Interviewer: What is the target, and where does the binder sit?

Designer: It is a YabP/YqfC family sporulation protein from Bacillota. The site is a tyrosine-rich patch of strands and adjoining loops, which a 93-residue helical minibinder meets with its first two helices.

Interviewer: The target sequence is: MAFSKELEEKLGQVVGEVTCRIEWLPNLGVIVEGGKGLYYYSPECVKVRAKGGMVVVEGEGLYVYETRTDEVVLRGRAASVRWE

The starting binder is: SKKVEKLQEESLPLQQAVVRLIRRLRNPDSSKRLHQALQEFVNSLGAYEDAVAESGGDEGSEVVKKAYETVMEKKEEVERLMKEYEKEVEAQN

How do they fit together?

Designer: Binder helix 1 reaches target L38, R49 and the stretch from V64 to R68, while helix 2 covers target Y39, Y40 and Y41. All structures and mutation effects here come from computational prediction, not measurement. Each mutant is compared with the reference, the best design so far.

Interviewer: What does V19A do in binder helix 1?

Designer: It is predicted to bind better and becomes the reference. Valine rests against target V64 and E66, whereas alanine only grazes that strand. Binder R23 also moves its hydrogen bond from the side chain of target Y65 to its backbone, so the smaller residue may let the helix settle differently.

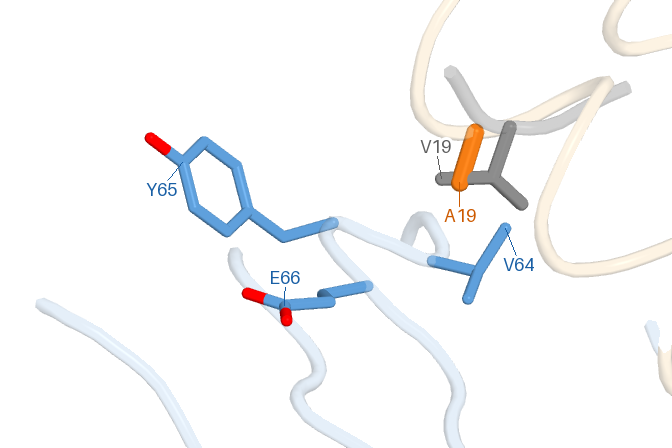
V19A beside target V64, Y65 and E66, with the old side chain gray, the new one orange and target residues blue. The close-ups each come from a single predicted structure, whose polar contacts are dashed; a bond that most other predictions lack is treated as absent in the text.

Interviewer: And L45R, in helix 2?

Designer: Computed binding goes down. Leucine hardly reaches target R49. Arginine adds a hydrogen bond to the backbone of target L38, but brings positive charge near R49, and repulsion probably outweighs the new bond.

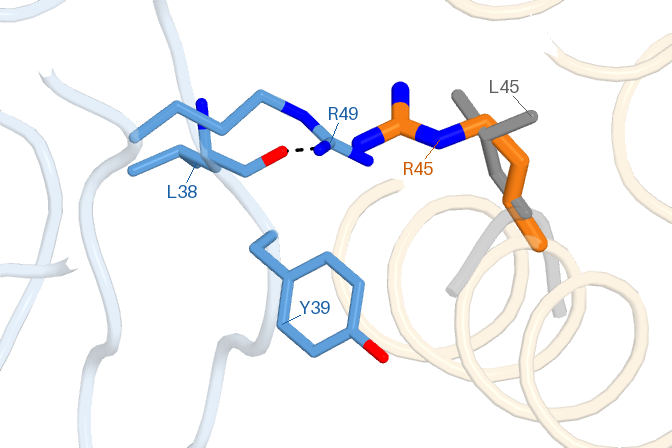
L45R with target L38, Y39 and R49.

Interviewer: What about R23Y/Q39H/E49Y/D50F, across both helices?

Designer: A large predicted loss, with no reliable placement of the binder. The original residues bond to target Y65, lie against Y41 and S42, pair with R49 and bond to Y39, respectively. This mutant cannot tell us which replacement matters.

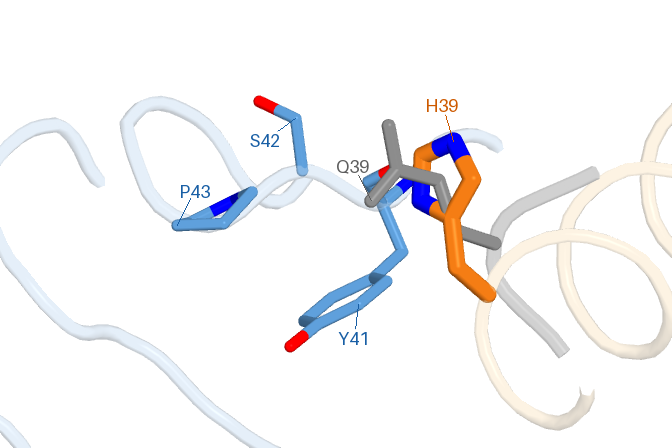
Q39H with target Y41, S42 and P43.

Interviewer: How does G46W fare in helix 2?

Designer: It is predicted to bind far worse. Glycine just brushes target Y39, and with tryptophan the binding arrangement becomes uncertain. There is probably too little room for its rings.

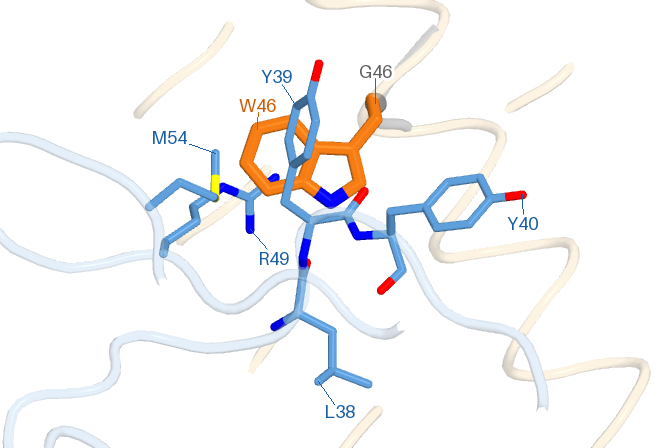
G46W overlaid on the earlier pose, with target L38, Y39, Y40, R49 and M54.

Interviewer: What happens with R23Y alone?

Designer: Predicted affinity is far lower. From helix 1, arginine lies along target Y65 and bonds to its backbone, which a rigid ring presumably cannot copy. No dependable pose emerges, so this mutation could suffice to explain the earlier combination's result.

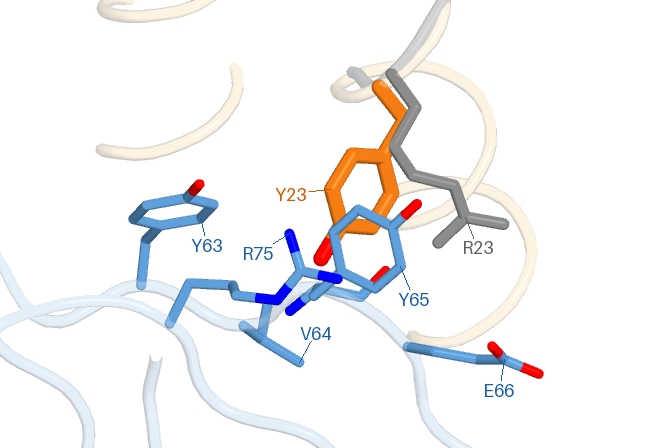
R23Y overlaid on the earlier pose, with target Y63 to E66 and R75.

Interviewer: And Q15H, also in helix 1?

Designer: It underperforms in silico. Glutamine contacts target L38 and bonds to its backbone. Histidine instead meets target Y41 and V64, bonding to the latter's backbone. Meanwhile binder R23 loses its backbone bond to target Y65, and binder L38 loses contact with target Y41. The new contacts apparently fail to compensate.

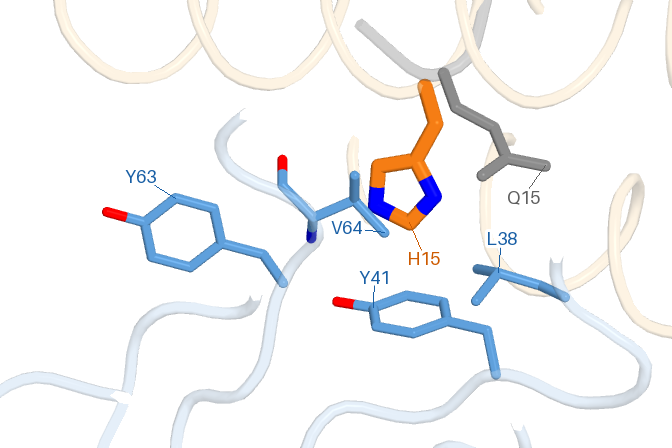
Q15H with target L38, Y41, Y63 and V64, the old binder overlaid on the new pose.

Interviewer: What does Q8E do, earlier in that helix?

Designer: It is predicted to bind worse. Glutamate keeps glutamine's contact with target R49 and adds a salt bridge, while binder Q16 gains a bond to the backbone of target R68. These favorable-looking contacts do not explain the result.

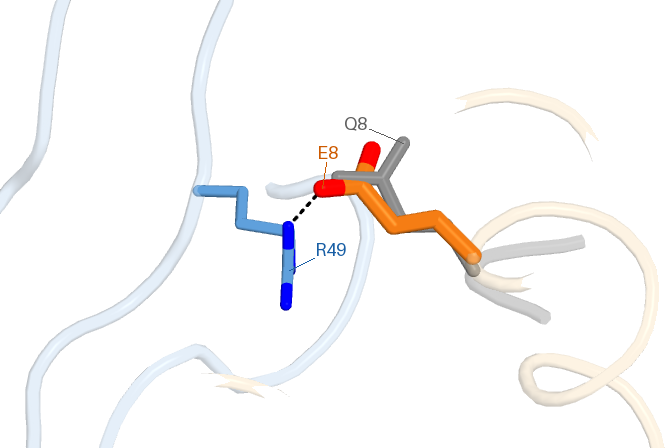
Q8E beside target R49.

Interviewer: How about L12T/Q15G/R23E/L45Y?

Designer: Computed binding goes down sharply, and the complex has no trustworthy arrangement. Binder L12 and L45 make only glancing contacts in the reference, but Q15 and R23 bond to the backbone of target L38 and Y65. Removing those anchors is a plausible cause, though it isn't isolated here.

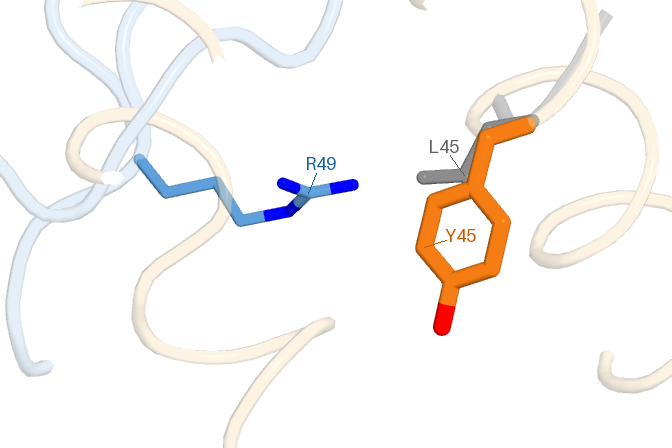
L45Y overlaid on the earlier pose, beside target R49.

Interviewer: And R23K?

Designer: Predicted affinity is about the same, so arginine stays. Lysine also lies against target Y65 and bonds to its backbone. Set beside tyrosine, this suggests the position suits a long, flexible, positively charged hydrogen-bond donor.

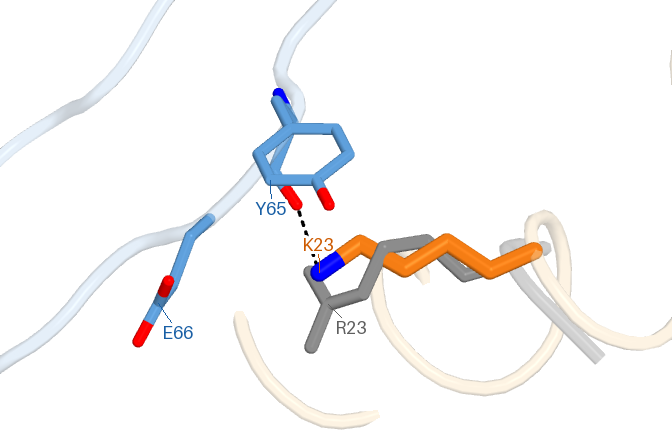
R23K with target Y65 and E66.

Interviewer: What comes of V42I, in helix 2?

Designer: A predicted loss. Valine nestles among target L38, Y39, Y40 and Y41. Isoleucine drops the Y39 contact, and binder Q15 no longer rests against target L38. The spot seems too snug for an extra carbon.

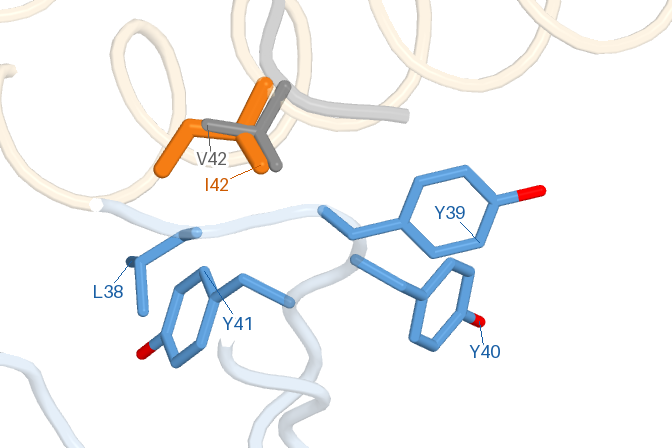
V42I among target L38, Y39, Y40 and Y41.

Interviewer: And G46S, a turn along that helix?

Designer: It is predicted to bind far better, and joins V19A in the reference. Where glycine skims target Y39, serine sits against it and hydrogen-bonds to its backbone. Binder Q8 and E49 lose packing against target R49 and Y39, respectively. Serine probably supplies a useful hydroxyl while fitting where tryptophan cannot.

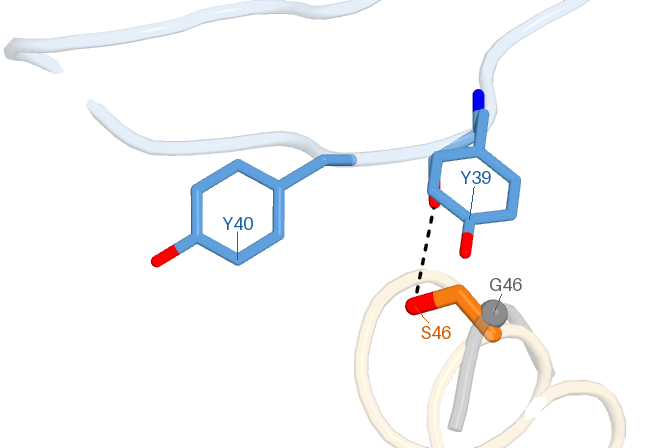
G46S with target Y39 and Y40.

Interviewer: What does V18A do in helix 1?

Designer: It underperforms by a wide margin in silico. Neither residue consistently touches the target. Binder Q8 regains contact with target R49 and binder Q39 loses target S42, but that hardly explains so large an effect.

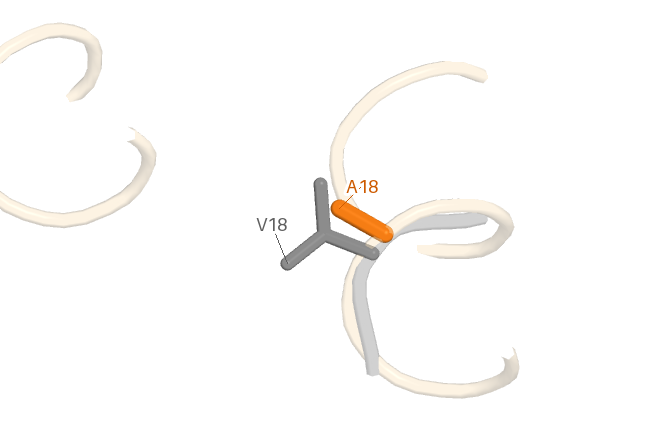
V18A, with no target residue near enough to draw.

Interviewer: How does Q15V/A19G/R23Y/S46V compare?

Designer: Predicted affinity is much lower, and the pose shifts. Binder V15 now meets target V64, G19 makes only faint contact, Y23 lies against target Y63, and V46 stays on target Y39. The replaced residues' bonds to the backbone of target L38, Y65 and Y39 all disappear. New contacts around target T67 apparently cannot make up for them, though no single mutation can be blamed.

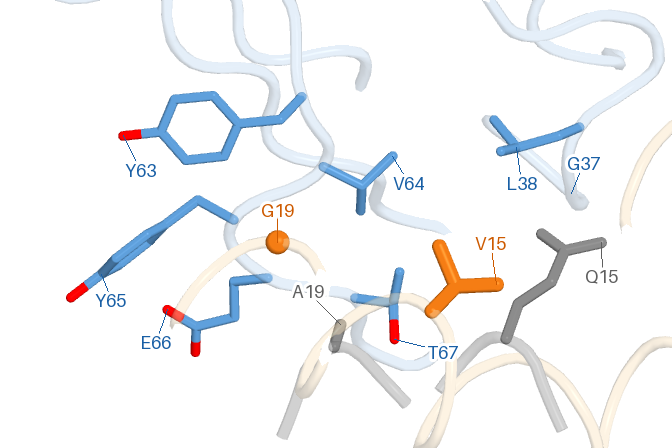
Q15V/A19G with target G37, L38 and Y63 to T67.

Interviewer: And H35Y/L38F/N43L/S46L, all in binder helix 2?

Designer: A large predicted loss, leaving the binder's position unresolved. In the reference, binder H35, L38 and N43 all engage target Y41, and S46 bonds to target Y39. Leucine side chains cannot hydrogen-bond and bigger rings may crowd the surface, but these effects can't be separated.

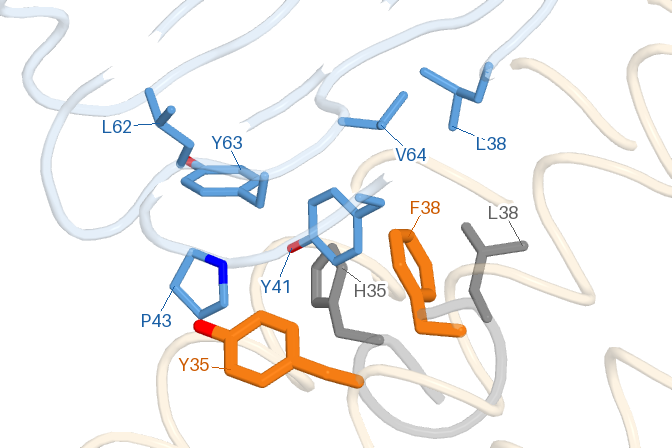
Binder H35Y/L38F with target L38, Y41, P43 and L62 to V64.

Interviewer: What about S55Q, further along helix 2?

Designer: Computed binding is essentially unchanged, and serine stays. Neither polar side chain keeps any lasting contact with the target.

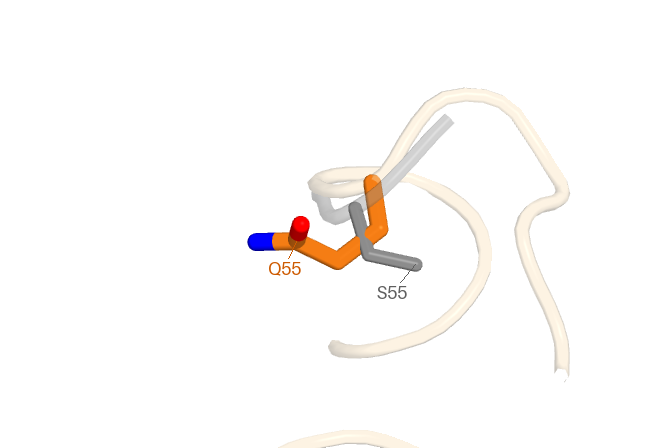
S55Q, with no target residue within drawing range.

Interviewer: And Q8K, in helix 1?

Designer: It is predicted to bind far worse. Glutamine now only grazes target R49, while lysine presses a like charge against it. Repulsion is a likely contributor, but glutamate also gives a predicted loss, so charge cannot be the whole story.

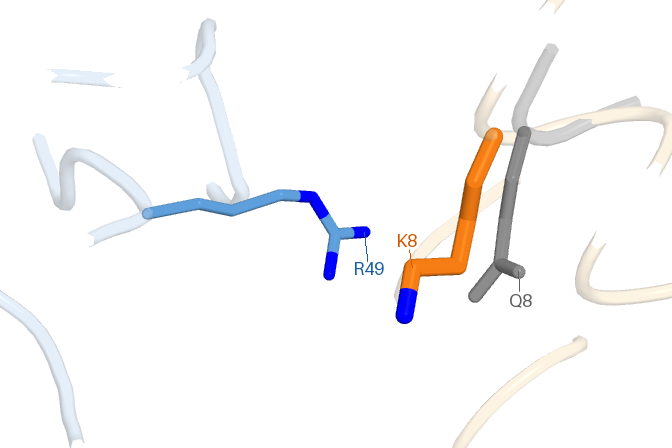
Q8K beside target R49.

Interviewer: What happens with V18A/H35D/M82I/E86G, spanning all three helices?

Designer: It outperforms the reference in silico, and all four mutations carry forward. Histidine bonds to target Y41 and leans on Y63, whereas aspartate both bonds to and rests against Y41. Binder A19 gains contact with target V64, and binder Q39 loses target S42. The other three positions have no persistent target contact, yet H35D isn't isolated and cannot take the credit. Since V18A alone is a large predicted loss, its effect seems to depend on the surrounding sequence.

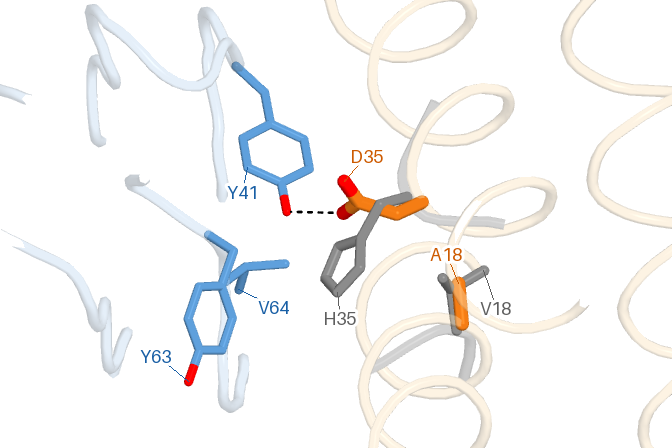
H35D and V18A with target Y41, Y63 and V64.

Interviewer: How does L12F/N43D/S46H/E49R fare?

Designer: Computed binding falls steeply, with no convincing pose. In the reference, binder L12 skims the target around G37 and T67, N43 and S46 bond to target backbone, and E49 pairs with target R49. Crowding at binder position 46 and charge reversal at 49 could both contribute.

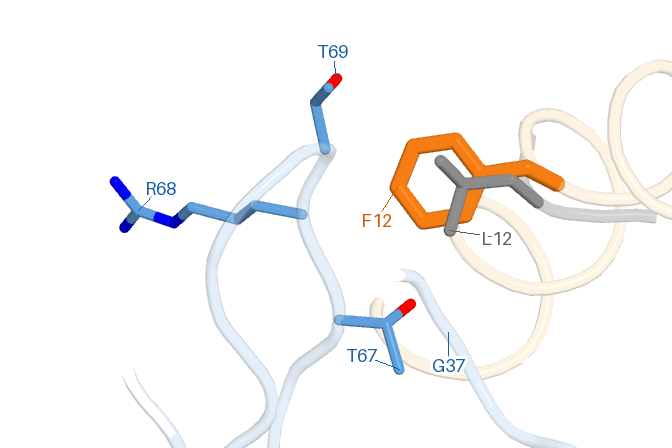
L12F overlaid on the earlier pose, with target G37, T67, R68 and T69.

Interviewer: And K65R, in helix 3?

Designer: It performs about equally in silico, so lysine stays. The charge is preserved, and neither residue steadily engages the target.

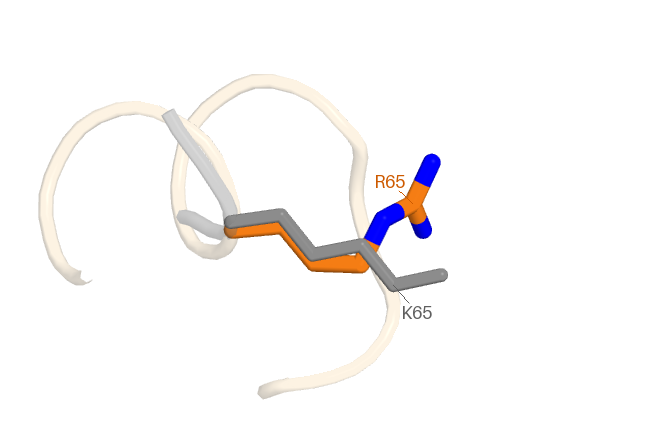
K65R, with no target residue close enough to show.

Interviewer: Which design comes out best overall?

Designer: The one carrying V18A/V19A/H35D/G46S/M82I/E86G. It is predicted to bind far better than the start, with a confidently modelled interface.

Its sequence is: SKKVEKLQEESLPLQQAAARLIRRLRNPDSSKRLDQALQEFVNSLSAYEDAVAESGGDEGSEVVKKAYETVMEKKEEVERLIKEYGKEVEAQN

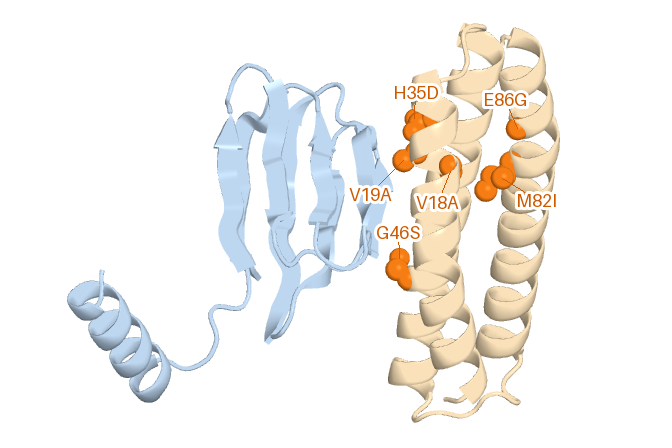
The whole final complex, with the target pale blue, the binder pale orange and side chains that differ from the start as orange spheres.

Interviewer: So what does this target want from a binder?

Designer: The predictions favor hydrogen bonds to its exposed backbone, made by side chains that fit closely. On helix 1, that means Q15 reaching target L38, and arginine or lysine at 23 reaching target Y65, with a small alanine at 19 and Q16 against target T67. On helix 2, N43 bonds to the backbone of target Y41, and serine at 46, the largest predicted gain, to that of Y39.

Around those bonds, they favor valine at binder 42 among the target's tyrosines, with binder D35, L38 and Q39 against target Y41. The best design also keeps acidic E49 and D50 facing target R49 and Y39.

They argue against extra bulk at binder 42 or 46, histidine at 15, tyrosine at 23, either charge at 8, and positive charge near target R49.